Interviewer: The target is a copper amine oxidase-like N-terminal domain-containing protein from Paenibacillus: MNDKIKGLILGLSIGSLLTGATAFAATGVNINVVTKKLSIYLDGSKKTSATGFIYKGTTYIPVKSAGTAIGKQVGLYGDSLYIGKQPTVKVSASQAVELVQKKYGPFSSGYIVEVDSESSTIYTVHVYEVVIDDQSTGVGHTATFNWYDVDKYTGAITPMFDF

The starting design is an 89-residue minibinder: MFEIVEEVKVKAKNKKVLKEAIKLAERKLKELRKRMKKGKFWRIGVKKEDDGYELSLTIYYNKEDEEIVKEGMKDIKEALEELIKEEEQ

Folding the sequences together gives this model.
């Protein structure tokens, strides 16, 4: 039961930005809307136009257009929407490695633990070793133990593979 | 002789599909390396994206293996894309 529900929730998540109560929904659903061009006024002065829609009596516009109209920056970081002051990254790449080693280590001495890629919100920490298949030629490959996603803002760790 | 790099990338929407793609990629890269006259190093990387994962496959080769590597990596990319398409339907 819970695994099927979790799978449905994860599979239905929608990352679009909405104004109103549905902007904080834990699950995603498809809705059908008719878009319209809206003029946006701040204190009586037209600031911009945006494509929006009306759904169940609520007017929705791109939050970036609303932010532009009031002179505020807008950013979406995972499921958190920021208007105005943007969040600061709290975890460095070296701290991400340290967190993975602390929670899932120690790893065998031959393992390399490093951030080898990242997105706007995540460091991907790669735990692997270099396997030399033929010492005379240097033929080899990387043998991965795991990848760990470390949230740049919270330090939360999600492993790629559960062991 | 200089080592040359060939890289292919594919995208997967979720971890389940990514895991299967990695297993296939490792098997295919091992097979391709065995066909090369001067087998070299290969590497698999993963990058988390906002809406999924990017899997990258890298193989180093000398020019004498260029045809085998370019055709082999193309075939591997196509096999991975087929697997991902089937698993994500």
């Amino acid at each position: 039961m819970n695994d099927k529900i979790k799978g449905l929730i994860l599979g239905l998540s929608i990352g679009s930005l909405l104004t109103g109560a549905t902007a904080f929904a834990a699950t995603g659903v498809n809705i059908n809307v008719v878009t319209k061009k809206l003029s946006i006024y701040l204190d009586g002065s037209k600031k911009t136009s945006a494509t929006g829609f009306i759904y169940k009596g609520t007017t929705y516009i791109p939050v970036k257009s609303a932010g532009t109209a009031i002179g505020k920056q807008v950013g979406l970081y995972g499921d958190s929407l920021y208007i105005g002051k943007q969040p600061t990254v709290k975890v460095s790449a070296s701290q991400a490695v340290e967190l993975v080693q602390k929670k899932y280590g120690p790893f065998s001495s031959g393992y390399i633990v490093e951030v080898d890629s990242e997105s706007s919100t995540i460091y991907t920490v790669h735990v692997y070793e270099v396997v030399i298949d033929d010492q005379s030629t240097g033929v080899g490959h990387t043998a991965t133990f795991n990848w760990y996603d470390v949230d740049k803002y919270t330090g939360a760790i999600t492993p790629m593979f559960d062991f | 002789m200089f080592e040359i790099v060939e890289e292919v990338k594919v995208k997967a929407k979720n971890k389940k599909v990514l895991k299967e793609a990695i297993k296939l990629a490792e098997r295919k890269l091992k097979e391709l390396r065995k066909r090369m006259k001067k087998g070299k190093f290969w590497r698999i990387g993963v990058k988390k994206e906002d809406d999924g994962y990017e899997l990258s496959l890298t193989i180093y080769y000398n020019k004498e293996d260029e045809e085998i590597v370019k055709e082999g990596m193309k075939d591997i990319k196509e096999a991975l894309e087929e697997l991902i398409k089937e698993e994500e339907q």

How does it sit?

Designer: It has no reliable placement on the target. All structures and binding effects here are model predictions, not experimental findings. Each design is compared with the reference, the best so far.

Interviewer: What about changing the binder's R to H at position 33 and F to T at position 41?

Designer: Predicted affinity falls. Position 33 is in the first helix and 41 in the second strand, but neither design docks reliably, so contacts cannot explain the drop.

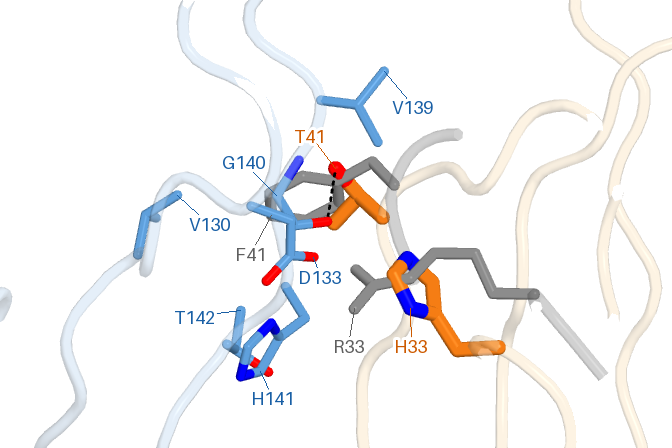
Binder mutations R to H at position 33 and F to T at position 41, with old side chains gray, new ones orange and target residues, including D133 and H141, blue. The close-ups each come from a single predicted structure, whose polar contacts are dashed; the text goes by what most predictions agree on, which may be fewer bonds.

Interviewer: And L to E at position 18 with Y to D at position 53?

Designer: That scores level with the start. In the first helix, E18 grazes target M160, while D53 in the third strand finds no steady partner.

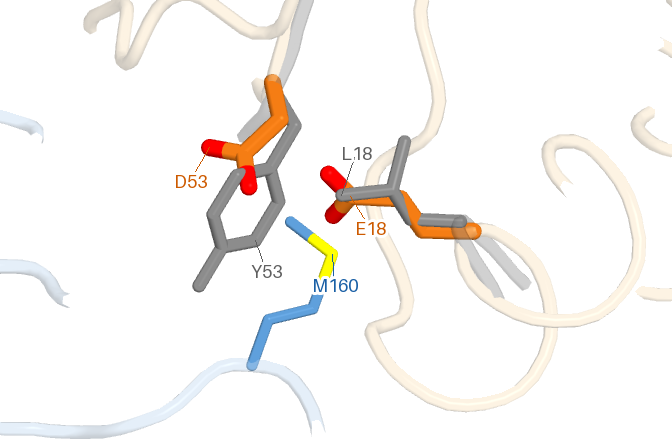
L to E at position 18 and Y to D at position 53 with target M160, the old binder overlaid on the new pose.

Interviewer: Y to L at position 60?

Designer: Predicted affinity hardly moves. Placement is uncertain with either residue at this third-strand site, and the start remains the reference.

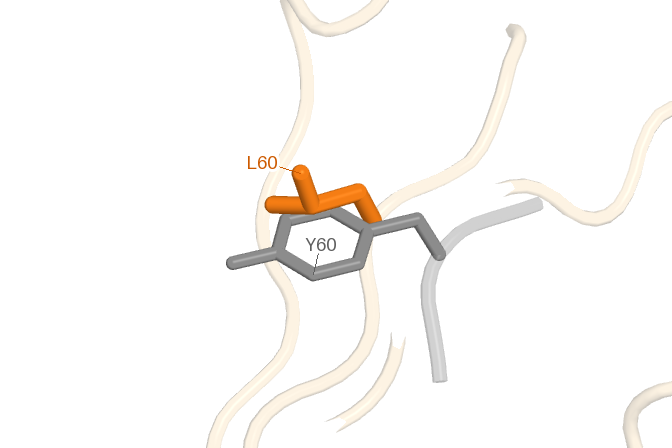
Y to L at position 60, with no target residue near enough to draw.

Interviewer: G to P at position 39 and K to M at position 40?

Designer: Predicted affinity rises, and this becomes the reference. The binder now has a defined placement: loop residue P39 rests against target T137 and V139, and M40 in the second strand forms a backbone-to-backbone hydrogen bond with target G140. Replacing flexible glycine with proline may steady the strand's entrance, though neither mutation is tested alone.

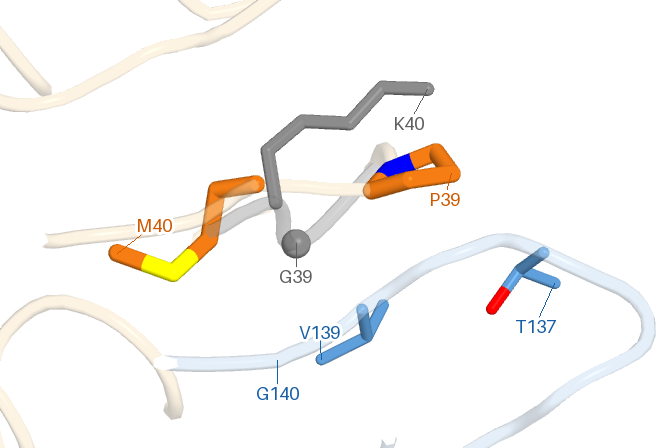
G to P at position 39 and K to M at position 40 with target T137, V139 and G140, the old binder overlaid on the new pose.

Interviewer: K to R at position 16 with F to L at position 41?

Designer: The design scores far below the reference and loses its reliable placement. Helix residue K16 only brushes target L18, whereas F41 nestles against target V130, G140, H141 and T142. Losing that broad aromatic ring is the likelier cause.

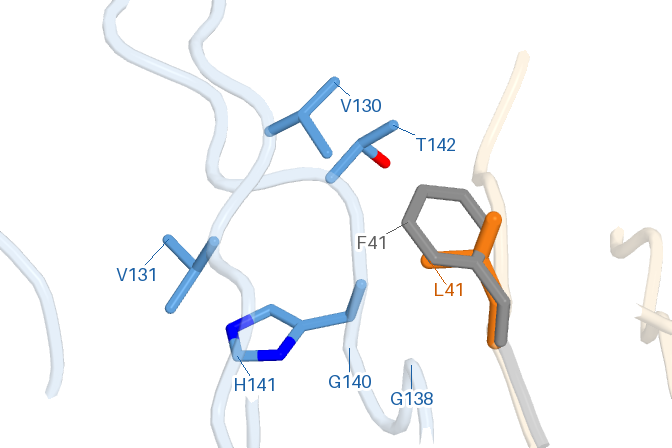
F to L at position 41 near target V130, H141 and T142, the variant overlaid on the earlier pose.

Interviewer: V to P at position 46?

Designer: That is expected to hurt. In the second strand, V46 makes a backbone hydrogen bond to target S117 and touches target W147 and M160. With proline, docking becomes uncertain, plausibly because it lacks a backbone NH and fits strands poorly.

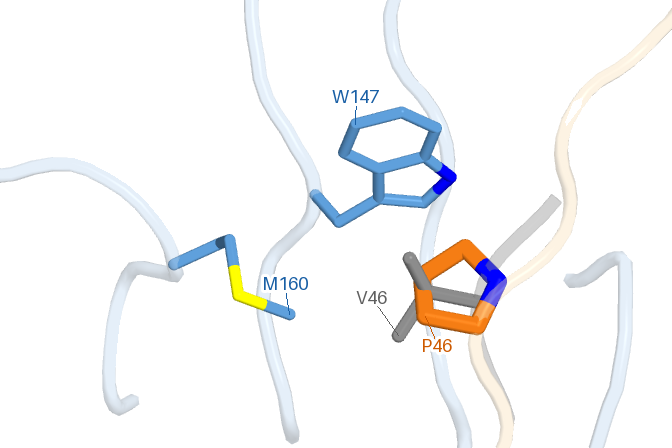
V to P at position 46 beside target W147 and M160.

Interviewer: E to R at position 20 and W to M at position 42?

Designer: The predicted effect is negative, and no clear placement remains. Helix residue E20 only skims target L18 and T19. W42 pairs its backbone with target G140 and T142 and leans on target H141, so its ring may support the pairing.

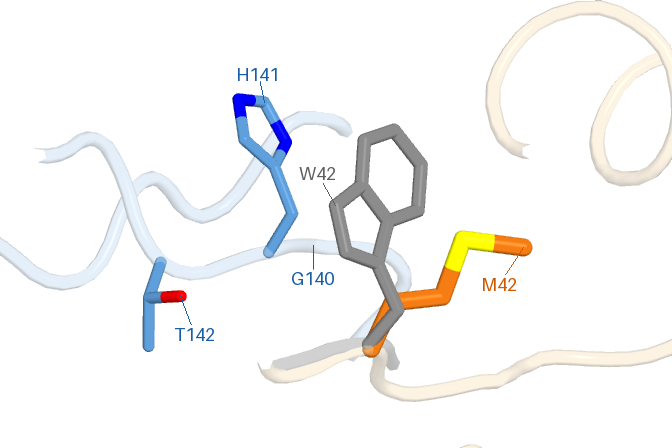
W to M at position 42 with target G140, H141 and T142, the variant overlaid on the earlier pose.

Interviewer: W to Y at position 42 with R to M at position 43?

Designer: It scores about the same, so the reference stays. Y42 preserves tryptophan's contacts, suggesting another aromatic ring can serve. M43 still touches target T142 but gives up arginine's salt bridges to target E114 and D116 and its hydrogen bond to target Y128. The binder shifts, bringing its I22 against target F161, which may compensate.

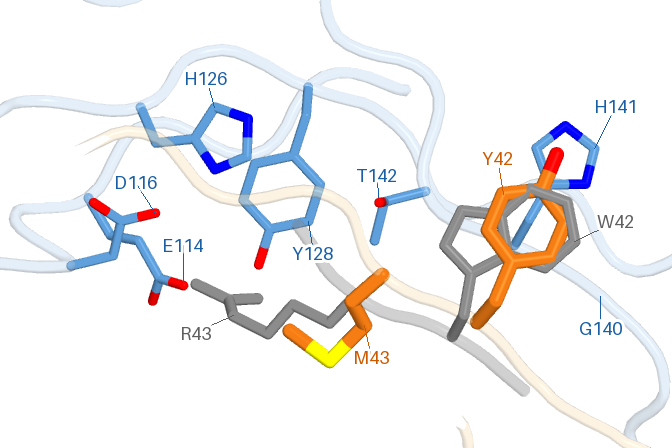
W to Y at position 42 and R to M at position 43 with target E114, D116, Y128 and H141.

Interviewer: V to L at position 46?

Designer: This scores above the reference and is carried forward. L46 keeps valine's contacts with target S117, W147 and M160 and adds a backbone hydrogen bond to target D116. The pose adjusts, and binder I22 meets target F161. The longer side chain probably fills this hydrophobic patch better.

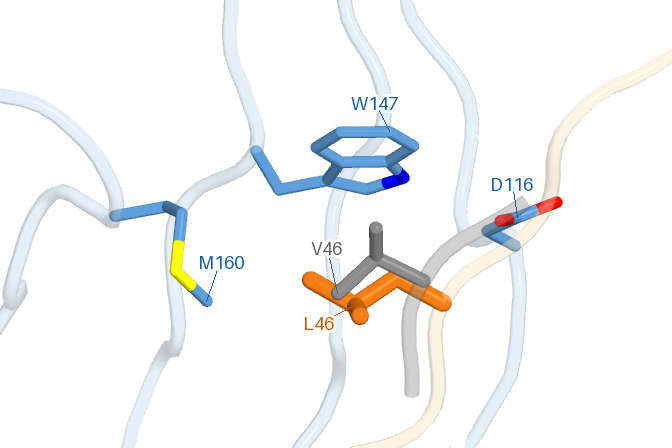
V to L at position 46 with target D116, W147 and M160, the old binder overlaid on the new pose.

Interviewer: L to M at position 18, K to Q at position 19 and R to E at position 43?

Designer: Together they are expected to help, and all are kept. Q19 stays against target F161 and gains a hydrogen bond to target M160's backbone, although M18 touches M160 less than leucine does. E43 loses the salt bridge to target D116, keeps target T142 and reaches target M1. As the binder shifts, its I22 meets target M160 and its K48 meets target I122. No single mutation can take the credit.

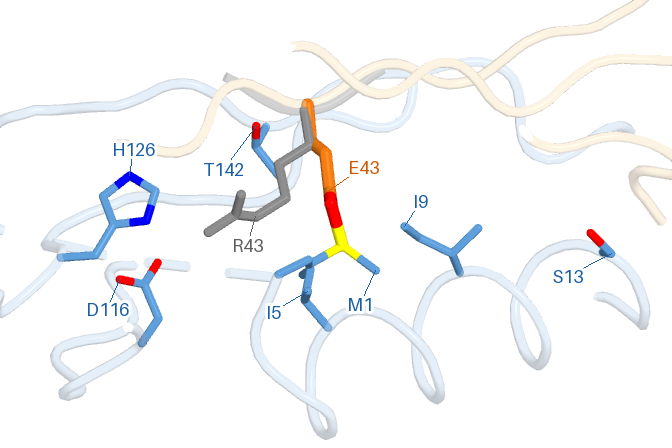
R to E at position 43 with target M1, D116 and T142.

Interviewer: R to E at position 33, F to V at position 41 and Y to V at position 60?

Designer: Predicted affinity falls. R33's salt bridge with target D133 gives way to neighboring negative charges. V41 retains only target G140 from phenylalanine's broad footprint, V60 loses target I9, and binder P39 slips off target V139. Repulsion and lost packing could both contribute.

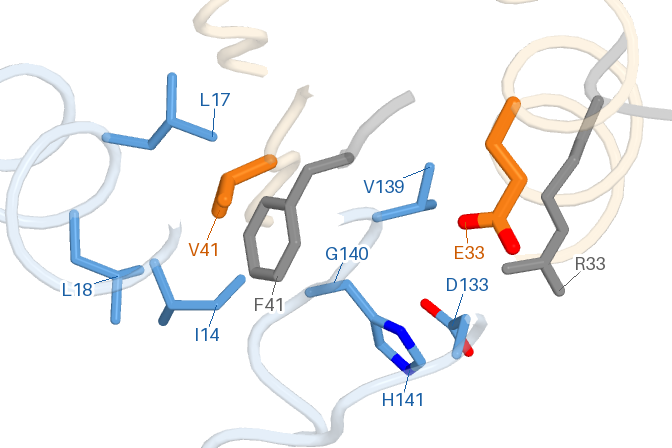
R to E at position 33 and F to V at position 41 with target D133, V139, G140 and H141.

Interviewer: M to L at position 1?

Designer: The predicted effect is neutral, and it is not kept. The binder's M1 grazes target S13, while L1 has no lasting contact. Binder F41 also loses target I9, apparently at little cost.

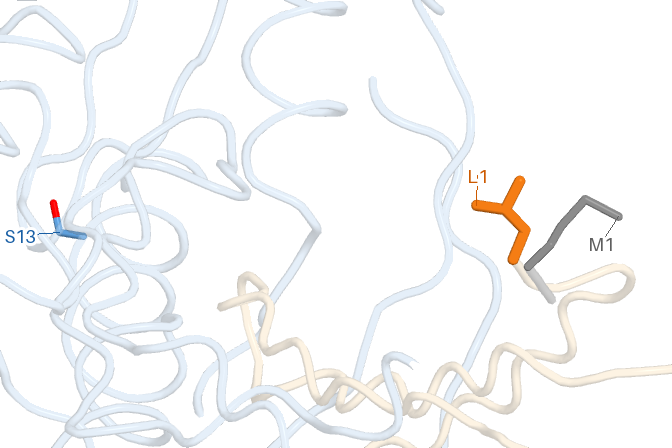
M to L at position 1 with target S13.

Interviewer: K to R at position 15 and I to L at position 44?

Designer: Predicted affinity rises, giving a new reference. In the first helix, R15 keeps lysine's hydrogen bond to target P159's backbone and its packing against target M160. It adds a hydrogen bond to M160's backbone and a salt bridge to target D162; arginine's broad tip can engage several oxygens at once. L44 stays against target W147 and gains a backbone hydrogen bond to target T142. In the shifted pose, binder M18 settles against target M160 and binder F41 leaves target I9. Either mutation could be responsible.

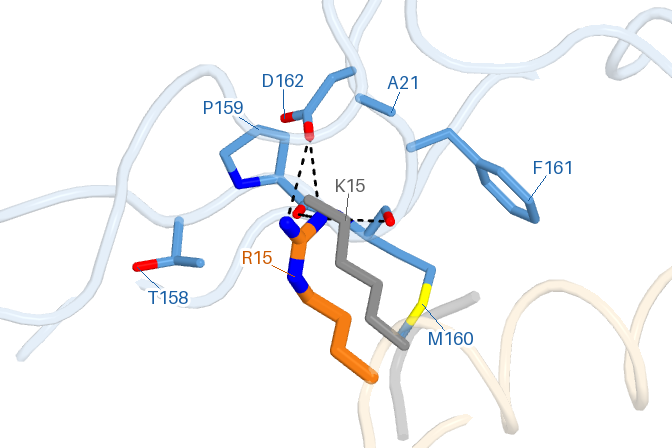
K to R at position 15 with target P159, M160 and D162.

Interviewer: K to G at position 37, Y to L at position 60 and K to E at position 85?

Designer: That scores level with the reference, which stays. Positions 37, in a loop, and 85, in the second helix, have no stable target contact before or after. L60 loses tyrosine's contact with target M1.

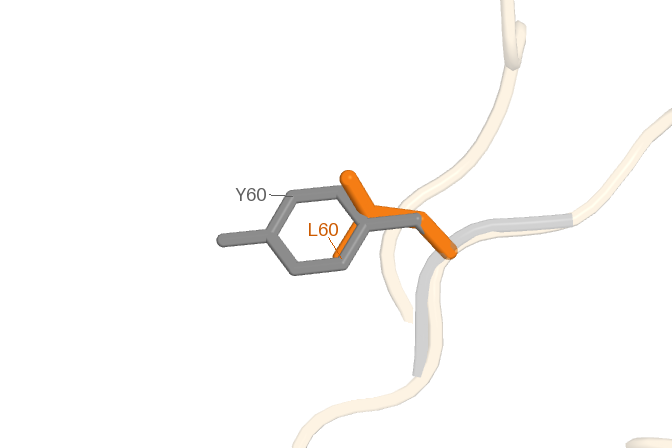
Y to L at position 60, the old binder overlaid on the new pose, with no target residue near enough to draw.

Interviewer: Y to L at position 60 and K to E at position 85, leaving K37?

Designer: Predicted affinity is essentially unchanged, and neither is kept. The pose shifts, position 85 still has no partner, and the contact with target M1 again seems dispensable.

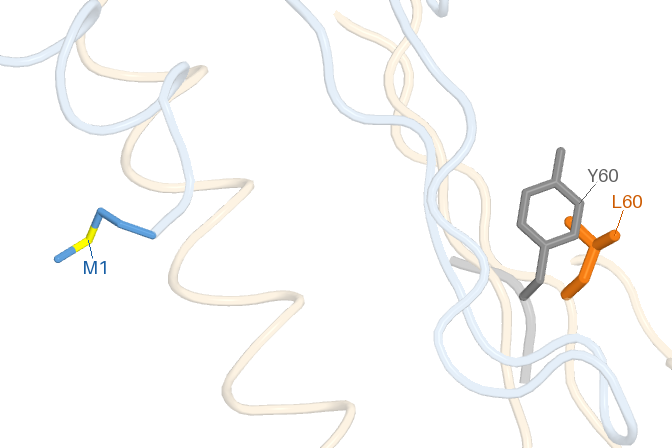
Y to L at position 60 with target M1.

Interviewer: Which design is best overall?

Designer: The one carrying R15, M18, Q19, P39, M40, E43, L44 and L46. Its interface is confidently modelled, and its predicted affinity is far above the start's: MFEIVEEVKVKAKNRKVMQEAIKLAERKLKELRKRMKKPMFWELGLKKEDDGYELSLTIYYNKEDEEIVKEGMKDIKEALEELIKEEEQ

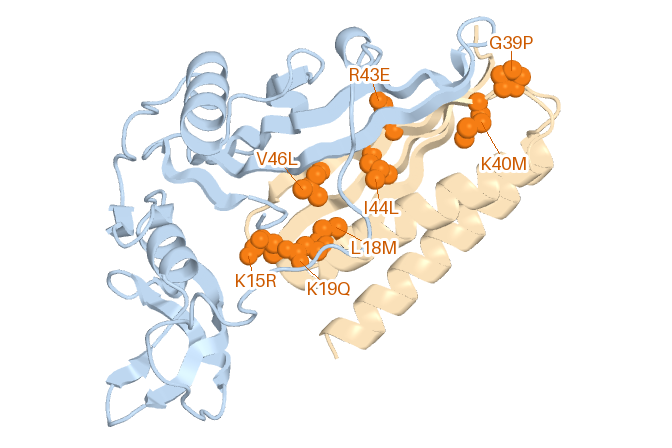
The final complex, with the target pale blue, the binder pale orange and side chains that differ from the start as orange spheres.

Interviewer: What does this target want from a binder?

Designer: The predictions favor a strand, binder positions 40 to 46, whose backbone bonds to target G140, T142 and S117, preceded by P39 against target T137 and V139. Along it they favor phenylalanine at 41, an aromatic ring at 42 beside target H141, and leucines at 44 and 46 against target W147. Position 43 appears tolerant, with the final glutamate pairing with target K4.

On the helix, they favor hydrophobic M18 and I22 around target M160 and F161, hydrogen-bond donors at 15 and 19, and arginines at 15 and 33 facing target D162 and D133. They disfavor proline at 46 and, judging only from combined mutations, smaller side chains at 41, a nonaromatic residue at 42 and negative charge at 33.